The target is an HMA domain-containing protein from Phytohabitans suffuscus.

Target sequence, possibly one domain of the protein: MPAAFSLTVAGMTTAFTAMDVVSIVENLPGVHRAQASVPAGRVVVDADPAGIDPHTLAAVLTTAGYPSLLEQP

Starting nanobody, numbered sequentially along the chain: QVQLVESGGGLVQPGGSLRLSCAASGSIRSLFLTGWYRQAPGEQRESVASMLRDGLTLYADSVKGRFTISRDNAKNTVALQMNSLKPEDTAVYYCHALELRRGRSQSYWGQGTQVTVSS

Co-folded model of the target and the binder:
């Protein structure tokens, strides 16, 4: 069942870093799409939680140099 | 610039195994993510398996437990071991790599290798 997950993303402060974040996330299995907001410091990820653990999204972005946390609704 | 070349595709019976290999022209140690996509006729290309630079592996739900991604830094290759193959695994398989550089990403794609699972 697809779902949307929001993450707070540090270091995503320009269009270039936002494109970086989106590219990373959209290349992971189970992710359908991602939309970044630089003003909000947030990325919304449309993914299947059975296919990818949302906490893994935050860990991957953190490893890429964008410290990230999964947001609660 | 990274060039990726796949090999190992072919025709196999259901329940069989294949091992795909992807040779890279540049060092795969420096790439943030390497992995495999597949695309069947009339369908969207999907990510099947990924390996991050630190060794974390991720799999599409449809292949978990059957496929294993691995990396050989000495041979500069990424491989996909595909076991218990099913007709629905029939697709062109693409090697993919993502390079991160100064807040900018760059994707590299191989040419694709056909995997056909049929009686």
């Amino acid at each position: 069942m697809p779902a949307a997950f929001s993450l707070t993303v540090a270091g995503m402060t320009t269009a270039f870093t936002a494109m970086d974040v989106v590219s990373i996330v959209e290349n992971l299995p189970g992710v359908h799409r991602a939309q970044a907001s630089v003003p909000a410091g947030r990325v919304v990820v449309d993914a299947d939680p059975a296919g990818i653990d949302p906490h893994t999204l935050a860990a991957v972005l953190t490893t890429a140099g964008y410290p990230s946390l999964l947001e609660q609704p | 610039q990274v060039q990726l070349v796949e090999s190992g595709g072919g025709l196999v019976q259901p329940g069989g195994s294949l091992r795909l290999s992807c040779a890279a022209s540049g060092s795969i140690r420096s790439l943030f993510l390497t992995g495999w996509y597949r695309q069947a006729p009339g369908e969207q290309r999907e990510s099947v398996a990924s390996m991050l630079r630190d060794g974390l592996t991720l799999y599409a739900d449809s292949v978990k437990g059957r496929f294993t991604i691995s990396r050989d830094n000495a041979k500069n290759t990424v491989a996909l071991q595909m076991n218990s193959l099913k007709p629905e695994d029939t697709a062109v398989y693409y090697c993919h790599a993502l390079e991160l550089r100064r807040g900018r990403s760059q994707s590299y794609w191989g040419q694709g290798t056909q995997v056909t699972v049929s009686s």

All structures and binding outcomes here are computed predictions, and none has been measured.

The first step changes leucine 56 to lysine and leucine 58 to isoleucine in the binder's CDR2, and the predicted effect on binding is favorable. Position 56 trades a faint contact with the target's Val60 for one with Thr56. Leu58 rested against the target's Leu28, Pro29 and Thr56, while Ile58 keeps only Pro29. These contacts don't explain the gain, but both substitutions carry forward.

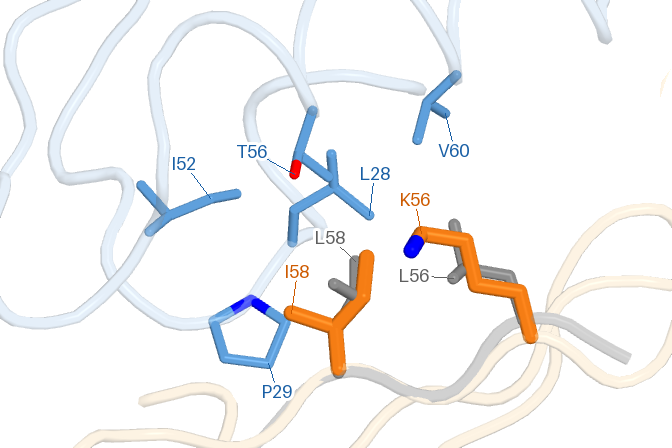
Positions 56 and 58, with old leucines in gray, new lysine and isoleucine in orange, and target Leu28, Pro29, Ile52, Thr56 and Val60 in blue. Here and below, any dashes link polar atoms that lie close in one sampled model; the text follows the consensus of the predictions, so the two can differ.

Applied to the running best, serine 107 to asparagine in CDR3 is predicted to favor binding. The serine only grazed the target's Asn27. Asparagine's longer amide side chain hydrogen-bonds to both Ser23 and Asn27, which likely accounts for the improvement. Asn107 stays.

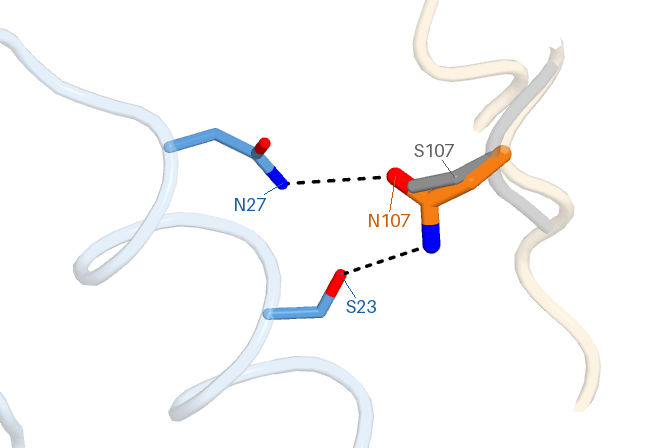
Serine 107 to asparagine, with target Ser23 and Asn27.

Next come isoleucine 58 to threonine in CDR2 and leucine 100 to glutamate in CDR3: predicted binding falls far below the running best. Ile58 lay against the target's Pro29, and Leu100 against Ile24 and Ala64, but the variant has no reliable docked position. Both substitutions bring polar groups to nonpolar surfaces, so either could be responsible.

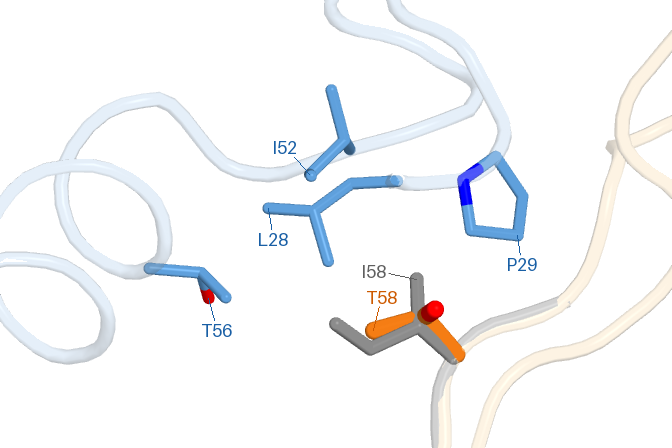
Isoleucine 58 to threonine, overlaid on the earlier pose, with target Leu28, Pro29, Ile52 and Thr56.

With phenylalanine 32 to asparagine in CDR1 and arginine 104 to tryptophan in CDR3, the modelled variant looks like a much worse binder. It cannot be placed on the target with confidence. Phe32 covered the target's Val60, Thr63 and Ala64, whereas Arg104 only brushed Asp20. Losing the aromatic ring is a plausible cause, though the bulky tryptophan may contribute.

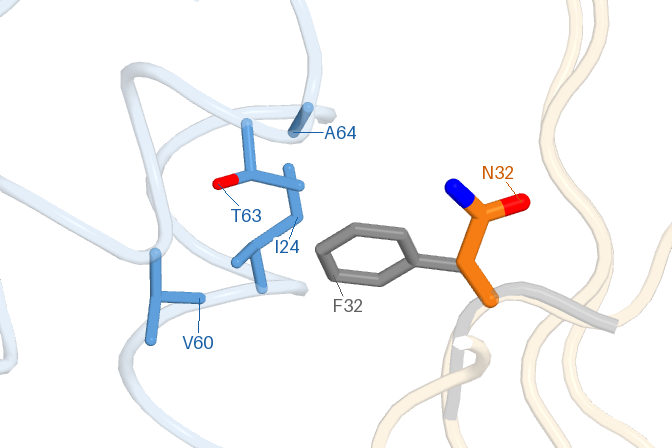
Phenylalanine 32 to asparagine, overlaid on the earlier pose, with target Ile24, Val60, Thr63 and Ala64.

The serine 50 to threonine variant, altered in CDR2, is predicted to underperform the running best. Ser50 hydrogen-bonded to the backbone of the target's Asn27 and sat against Pro29. Thr50 makes no lasting contact, and the binder docks differently. The hydroxyl is still there, so the added methyl group may simply not fit.

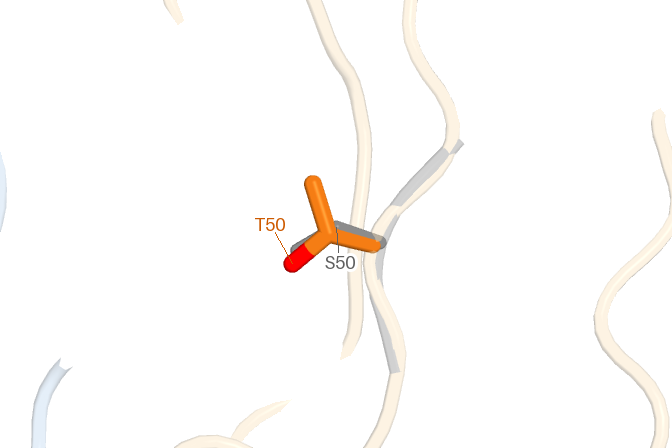
Serine 50 to threonine, with the old binder overlaid on the new pose and no target residue near enough to draw.

As a result of leucine 98 to isoleucine and arginine 104 to tyrosine, both in CDR3, predicted affinity decreases sharply. Leu98 nestled against the target's Ile24, but in the variant's different pose Ile98 only skims Leu28. Position 104 moves from a light touch on Asp20 to one on Ile24. Isoleucine's earlier branching may spoil the fit, although the tyrosine could also drive the rearrangement.

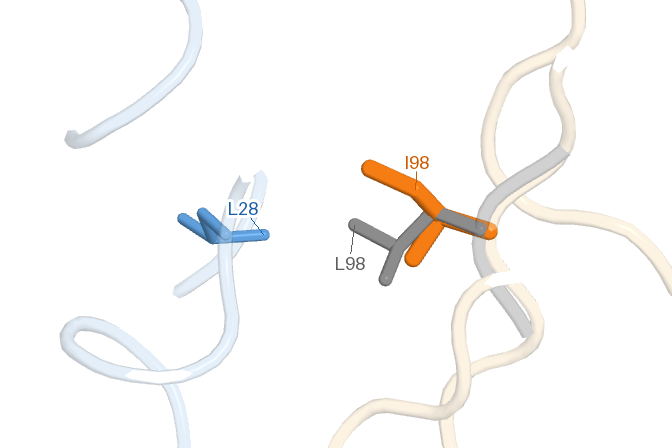
Leucine 98 to isoleucine, with the old binder overlaid on the new pose, near target Leu28.

For isoleucine 58 to valine in CDR2 with arginine 104 to asparagine in CDR3, the computed call is unfavorable. Locally little changes: Val58 still meets the target's Pro29, and Asn104 still grazes Asp20. However, the binder's Arg102 loses its hydrogen bond to the target's Gly65 backbone and its packing against Tyr66. That indirect loss may explain the decline.

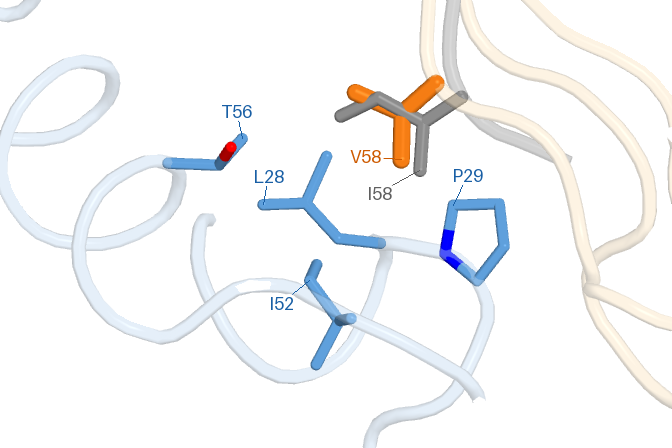
Isoleucine 58 to valine, with target Leu28, Pro29, Ile52 and Thr56.

On its own, arginine 102 to glutamate in CDR3 is predicted to strongly disfavor binding. Arg102 hydrogen-bonded to the backbones of the target's Gly11 and Gly65 and lay against Tyr66, and the variant finds no convincing pose. Glutamate is shorter and cannot donate hydrogen bonds to backbone carbonyls. Its negative charge may also sit poorly near the target's Asp20.

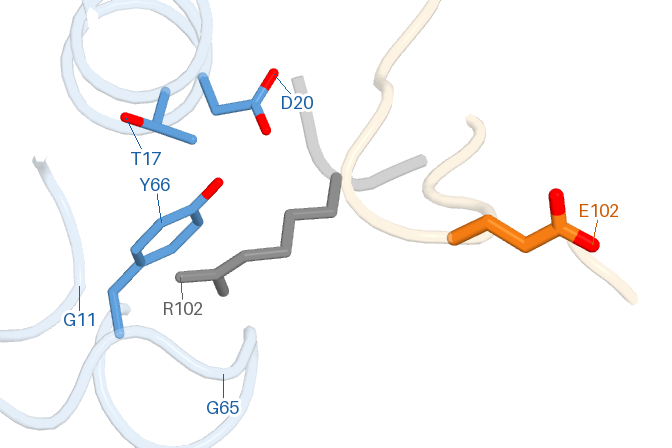
Arginine 102 to glutamate, overlaid on the earlier pose, with target Gly11, Thr17, Asp20, Gly65 and Tyr66.

Serine 50 to alanine in CDR2 and asparagine 107 to serine in CDR3 send predicted binding steeply down. No dependable pose remains. Ser50 bonded to the target's Asn27 backbone, and Asn107 to Ser23 and Asn27. Earlier designs docked with Ser107, which suggests that losing the hydroxyl at 50 matters, alone or in combination.

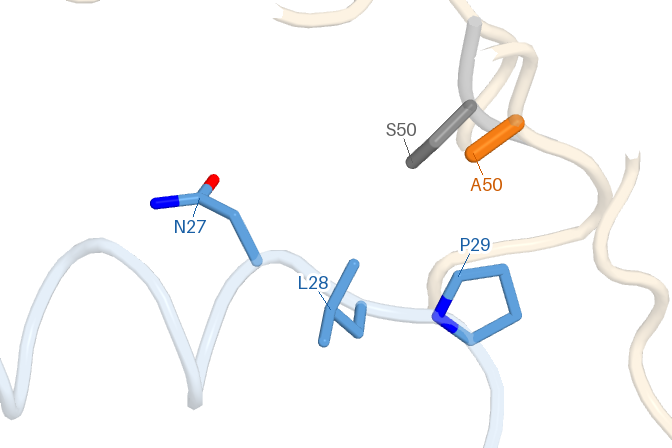
Serine 50 to alanine, with target Asn27, Leu28 and Pro29.

A variant with leucine 100 to tyrosine and arginine 102 to glutamate in CDR3 is expected to be a far worse binder. Its placement is uncertain, with no assurance of Leu100's former packing on the target's Ile24 and Ala64 or Arg102's backbone bonds. Glu102 was already this damaging alone, so the step says little about tyrosine.

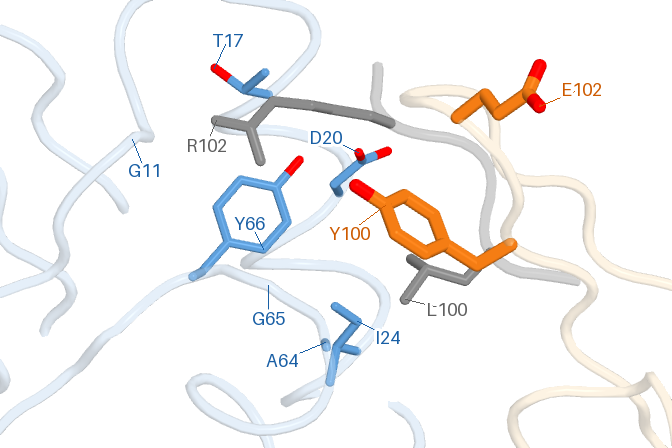
Leucine 100 to tyrosine and arginine 102 to glutamate, overlaid on the earlier pose, with target Gly11, Thr17, Asp20, Ile24, Ala64, Gly65 and Tyr66.

Changing arginine 101 to leucine and arginine 102 to lysine in CDR3 gives binding that trails the running best in the prediction. Position 101 stays in marginal contact with the target's Asp20. Lys102 only brushes Asp20, Gly65 and Tyr66, without arginine's backbone hydrogen bonds. Positive charge alone seems insufficient to replace the broad guanidinium group, though Leu101 may share the cost.

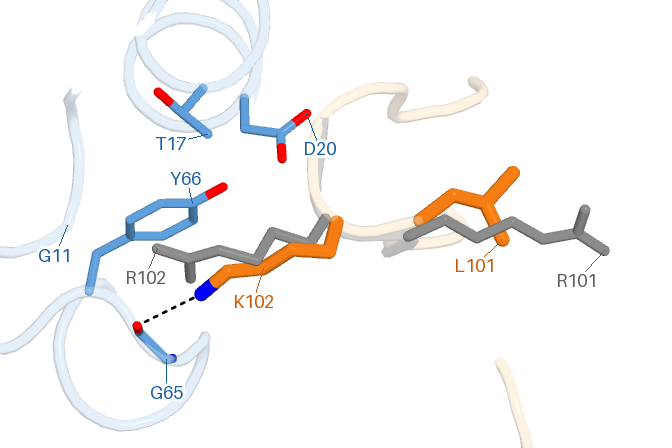
Arginine 101 to leucine and arginine 102 to lysine, with target Gly11, Thr17, Asp20, Gly65 and Tyr66.

After serine 105 to aspartate and asparagine 107 to phenylalanine in CDR3, predicted affinity drops heavily. The model offers no trustworthy complex. Ser105 bonded to the target's Asp20 through both backbone and side chain, and an aspartate would probably repel that residue. Phenylalanine, meanwhile, cannot reproduce Asn107's bonds to the target's Ser23 and Asn27. Either could be decisive.

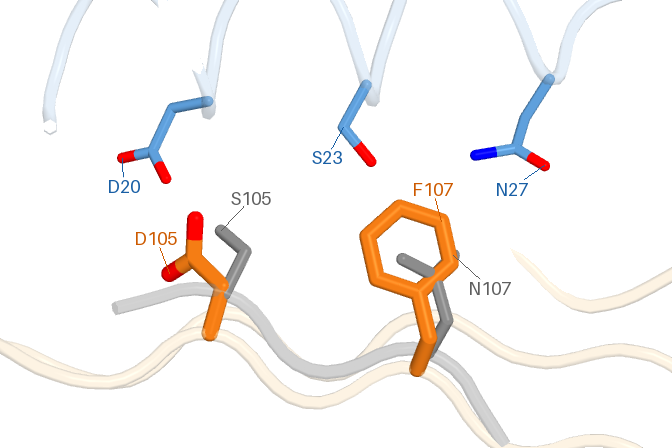
Serine 105 to aspartate and asparagine 107 to phenylalanine, overlaid on the earlier pose, with target Asp20, Ser23 and Asn27.

The predicted verdict on arginine 104 to alanine with asparagine 107 to serine, both in CDR3, is strongly unfavorable. The pose shifts: Ala104 bonds through its backbone to the target's Ser23, and Ser107 forms backbone-mediated bonds with Asn27. New packing appears at the target's Pro29, Thr56 and Thr63, but the binder's framework residues Tyr37 and Ser47 lose their hydrogen bonds to Asn27. The new contacts apparently fail to compensate.

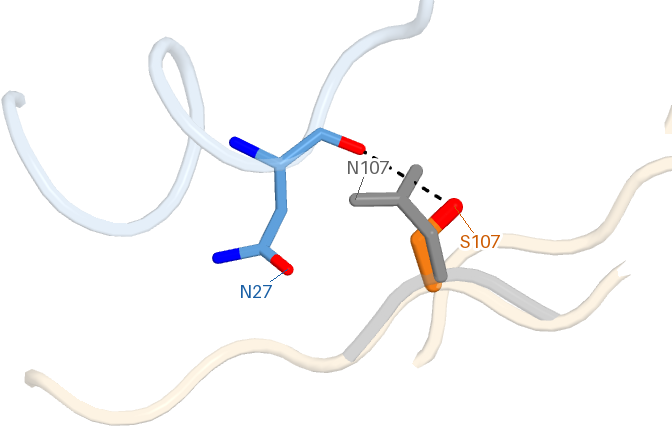
Asparagine 107 to serine, with the old binder overlaid on the new pose, near target Asn27.

Together, leucine 33 to methionine in CDR1 and lysine 56 to leucine in CDR2 are predicted to favor binding. Leu33 scarcely reached the target's Leu28, while the longer, flexible methionine settles against Ile24, Asn27 and Leu28. The restored Leu56 grazes the target's Val60 instead of Thr56, and the binder's Ser105 gains packing against Asp20. The fuller fit may help, though neither substitution is isolated. Both are kept.

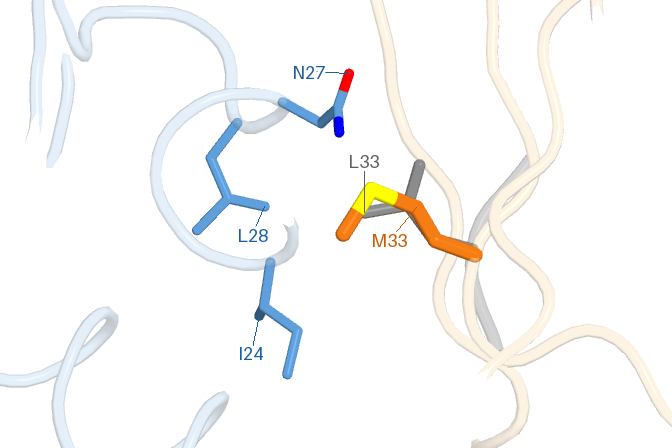
Leucine 33 to methionine, with target Ile24, Asn27 and Leu28.

Leucine 52 to phenylalanine in CDR2 puts modelled binding far below the running best. Leu52 fitted against the target's Val60, and the variant has no credible docking. Both side chains are hydrophobic, so the ring's size and rigidity are the likely problem.

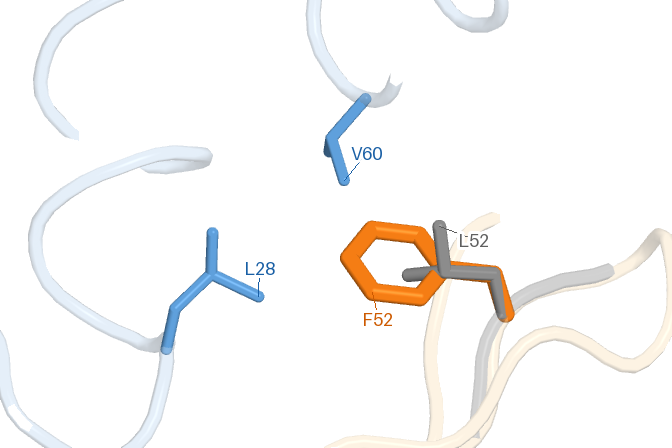
Leucine 52 to phenylalanine, overlaid on the earlier pose, with target Leu28 and Val60.

With methionine 33 to leucine in CDR1 and arginine 53 to serine in CDR2, the predicted binder looks neither better nor worse. Leu33 only skims the target's Asn27 and Leu28, and Ser53 gives up a faint contact with Thr63. Either methionine's extra packing matters little or the serine offsets its loss. The running best keeps Met33 and Arg53.

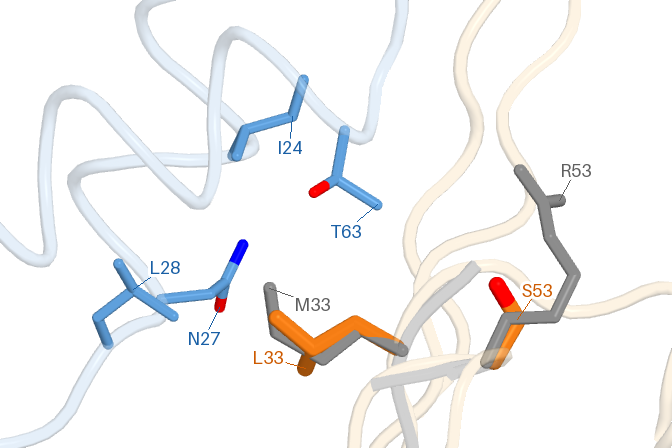
Methionine 33 to leucine and arginine 53 to serine, with target Ile24, Asn27, Leu28 and Thr63.

Pairing leucine 52 to phenylalanine in CDR2 with serine 105 to tyrosine in CDR3 is predicted to underperform by a wide margin. Again no secure pose emerges. Tyrosine might crowd the snug, hydrogen-bonded spot Ser105 held against the target's Asp20, but Phe52 alone caused a similar drop, so tyrosine's effect is unknown.

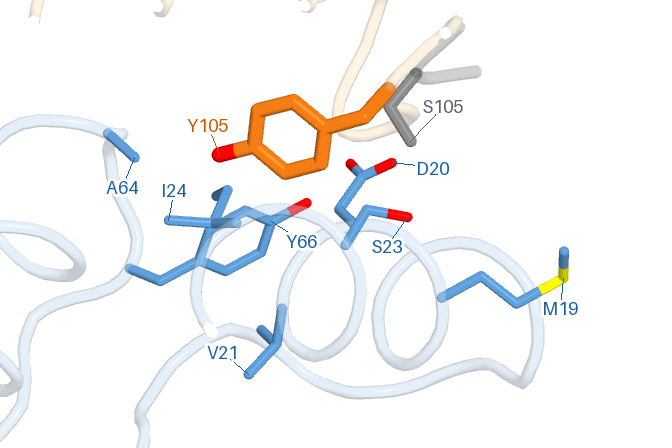
Serine 105 to tyrosine, overlaid on the earlier pose, with target Met19, Asp20, Val21, Ser23, Ile24, Ala64 and Tyr66.

Following leucine 100 to isoleucine in CDR3, computed affinity decreases. Leu100 spanned the target's Asp20, Ile24 and Ala64, while Ile100 retains only Ile24. The binder's Met33 also loses its contact with Ile24. Since the two isomers are similarly hydrophobic, shape probably makes the difference.

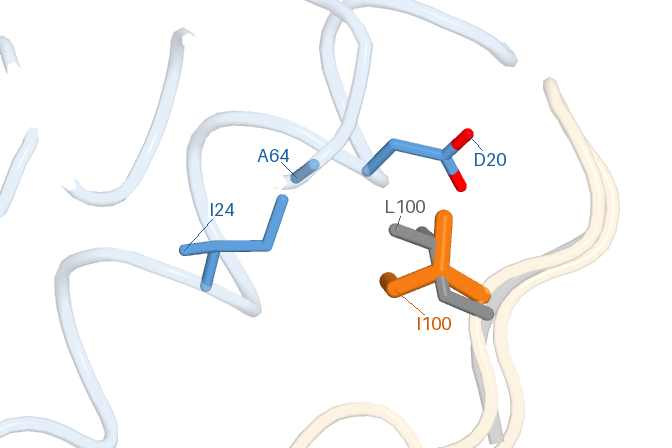
Leucine 100 to isoleucine, with target Asp20, Ile24 and Ala64.

For arginine 29 to serine and threonine 34 to methionine in CDR1, the predicted call is favorable. Neither position holds a steady contact with the target before or after, so the contacts don't explain the gain. An effect on loop conformation is possible. Both substitutions are kept.

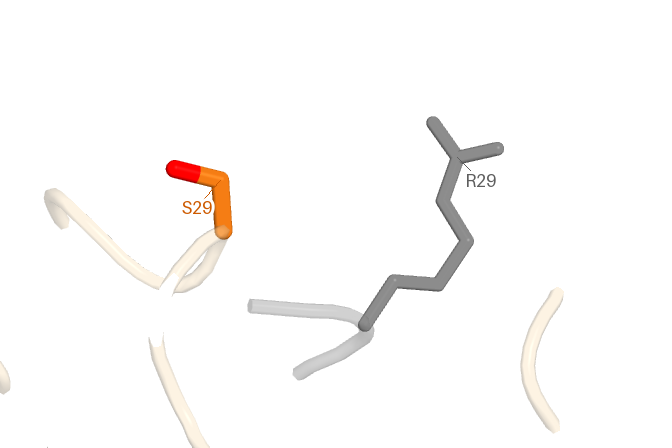
Arginine 29 to serine, with the old binder overlaid on the new pose and no target residue near enough to draw.

That variant is the best overall, with a confidently modelled interface and much better predicted binding than the starting design. It differs from the start at Ser29, Met33, Met34, Ile58 and Asn107.

Final sequence: QVQLVESGGGLVQPGGSLRLSCAASGSISSLFMMGWYRQAPGEQRESVASMLRDGLTIYADSVKGRFTISRDNAKNTVALQMNSLKPEDTAVYYCHALELRRGRSQNYWGQGTQVTVSS

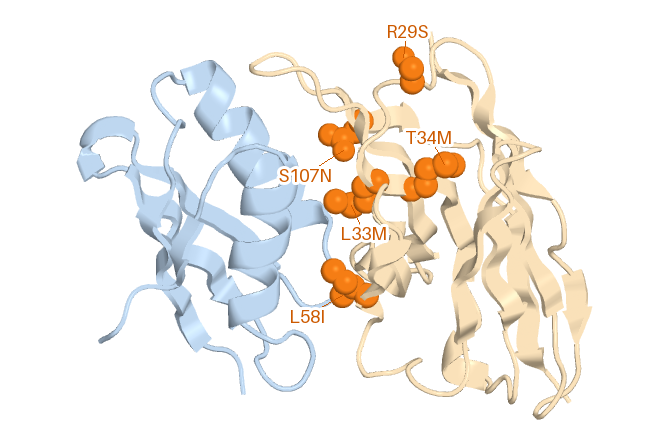
The final complex, with the target in pale blue, the binder in pale orange and side chains that differ from the start as orange spheres.

The predictions favor a binder that surrounds the target's Asn27 with hydrogen-bonding groups, supplied here by Tyr37, Ser47, Ser50, His96 and Asn107. A small hydroxyl suits binder position 50, and an amide suits 107. In CDR3, they also favor arginine at 102, reaching the target's Gly11 and Gly65 backbones and Tyr66, while the binder's Ser105 and Gly103 backbone engage the target's Asp20.

The target's nonpolar surface appears to want closely matched shapes. The binder's Phe32 covers Val60, Thr63 and Ala64, its Leu52 meets Val60, its Leu98 and Leu100 share Ile24, and its Ile58 lies over Leu28, Pro29 and Thr56.

The clearest things to avoid in the binder, each predicted to weaken binding on its own, are threonine at 50, phenylalanine at 52, isoleucine at 100 and glutamate at 102. Paired substitutions add more tentative warnings against polar residues on the nonpolar patches, negative charge beside the target's Asp20, and replacing the binder's Arg104 despite its slight contact.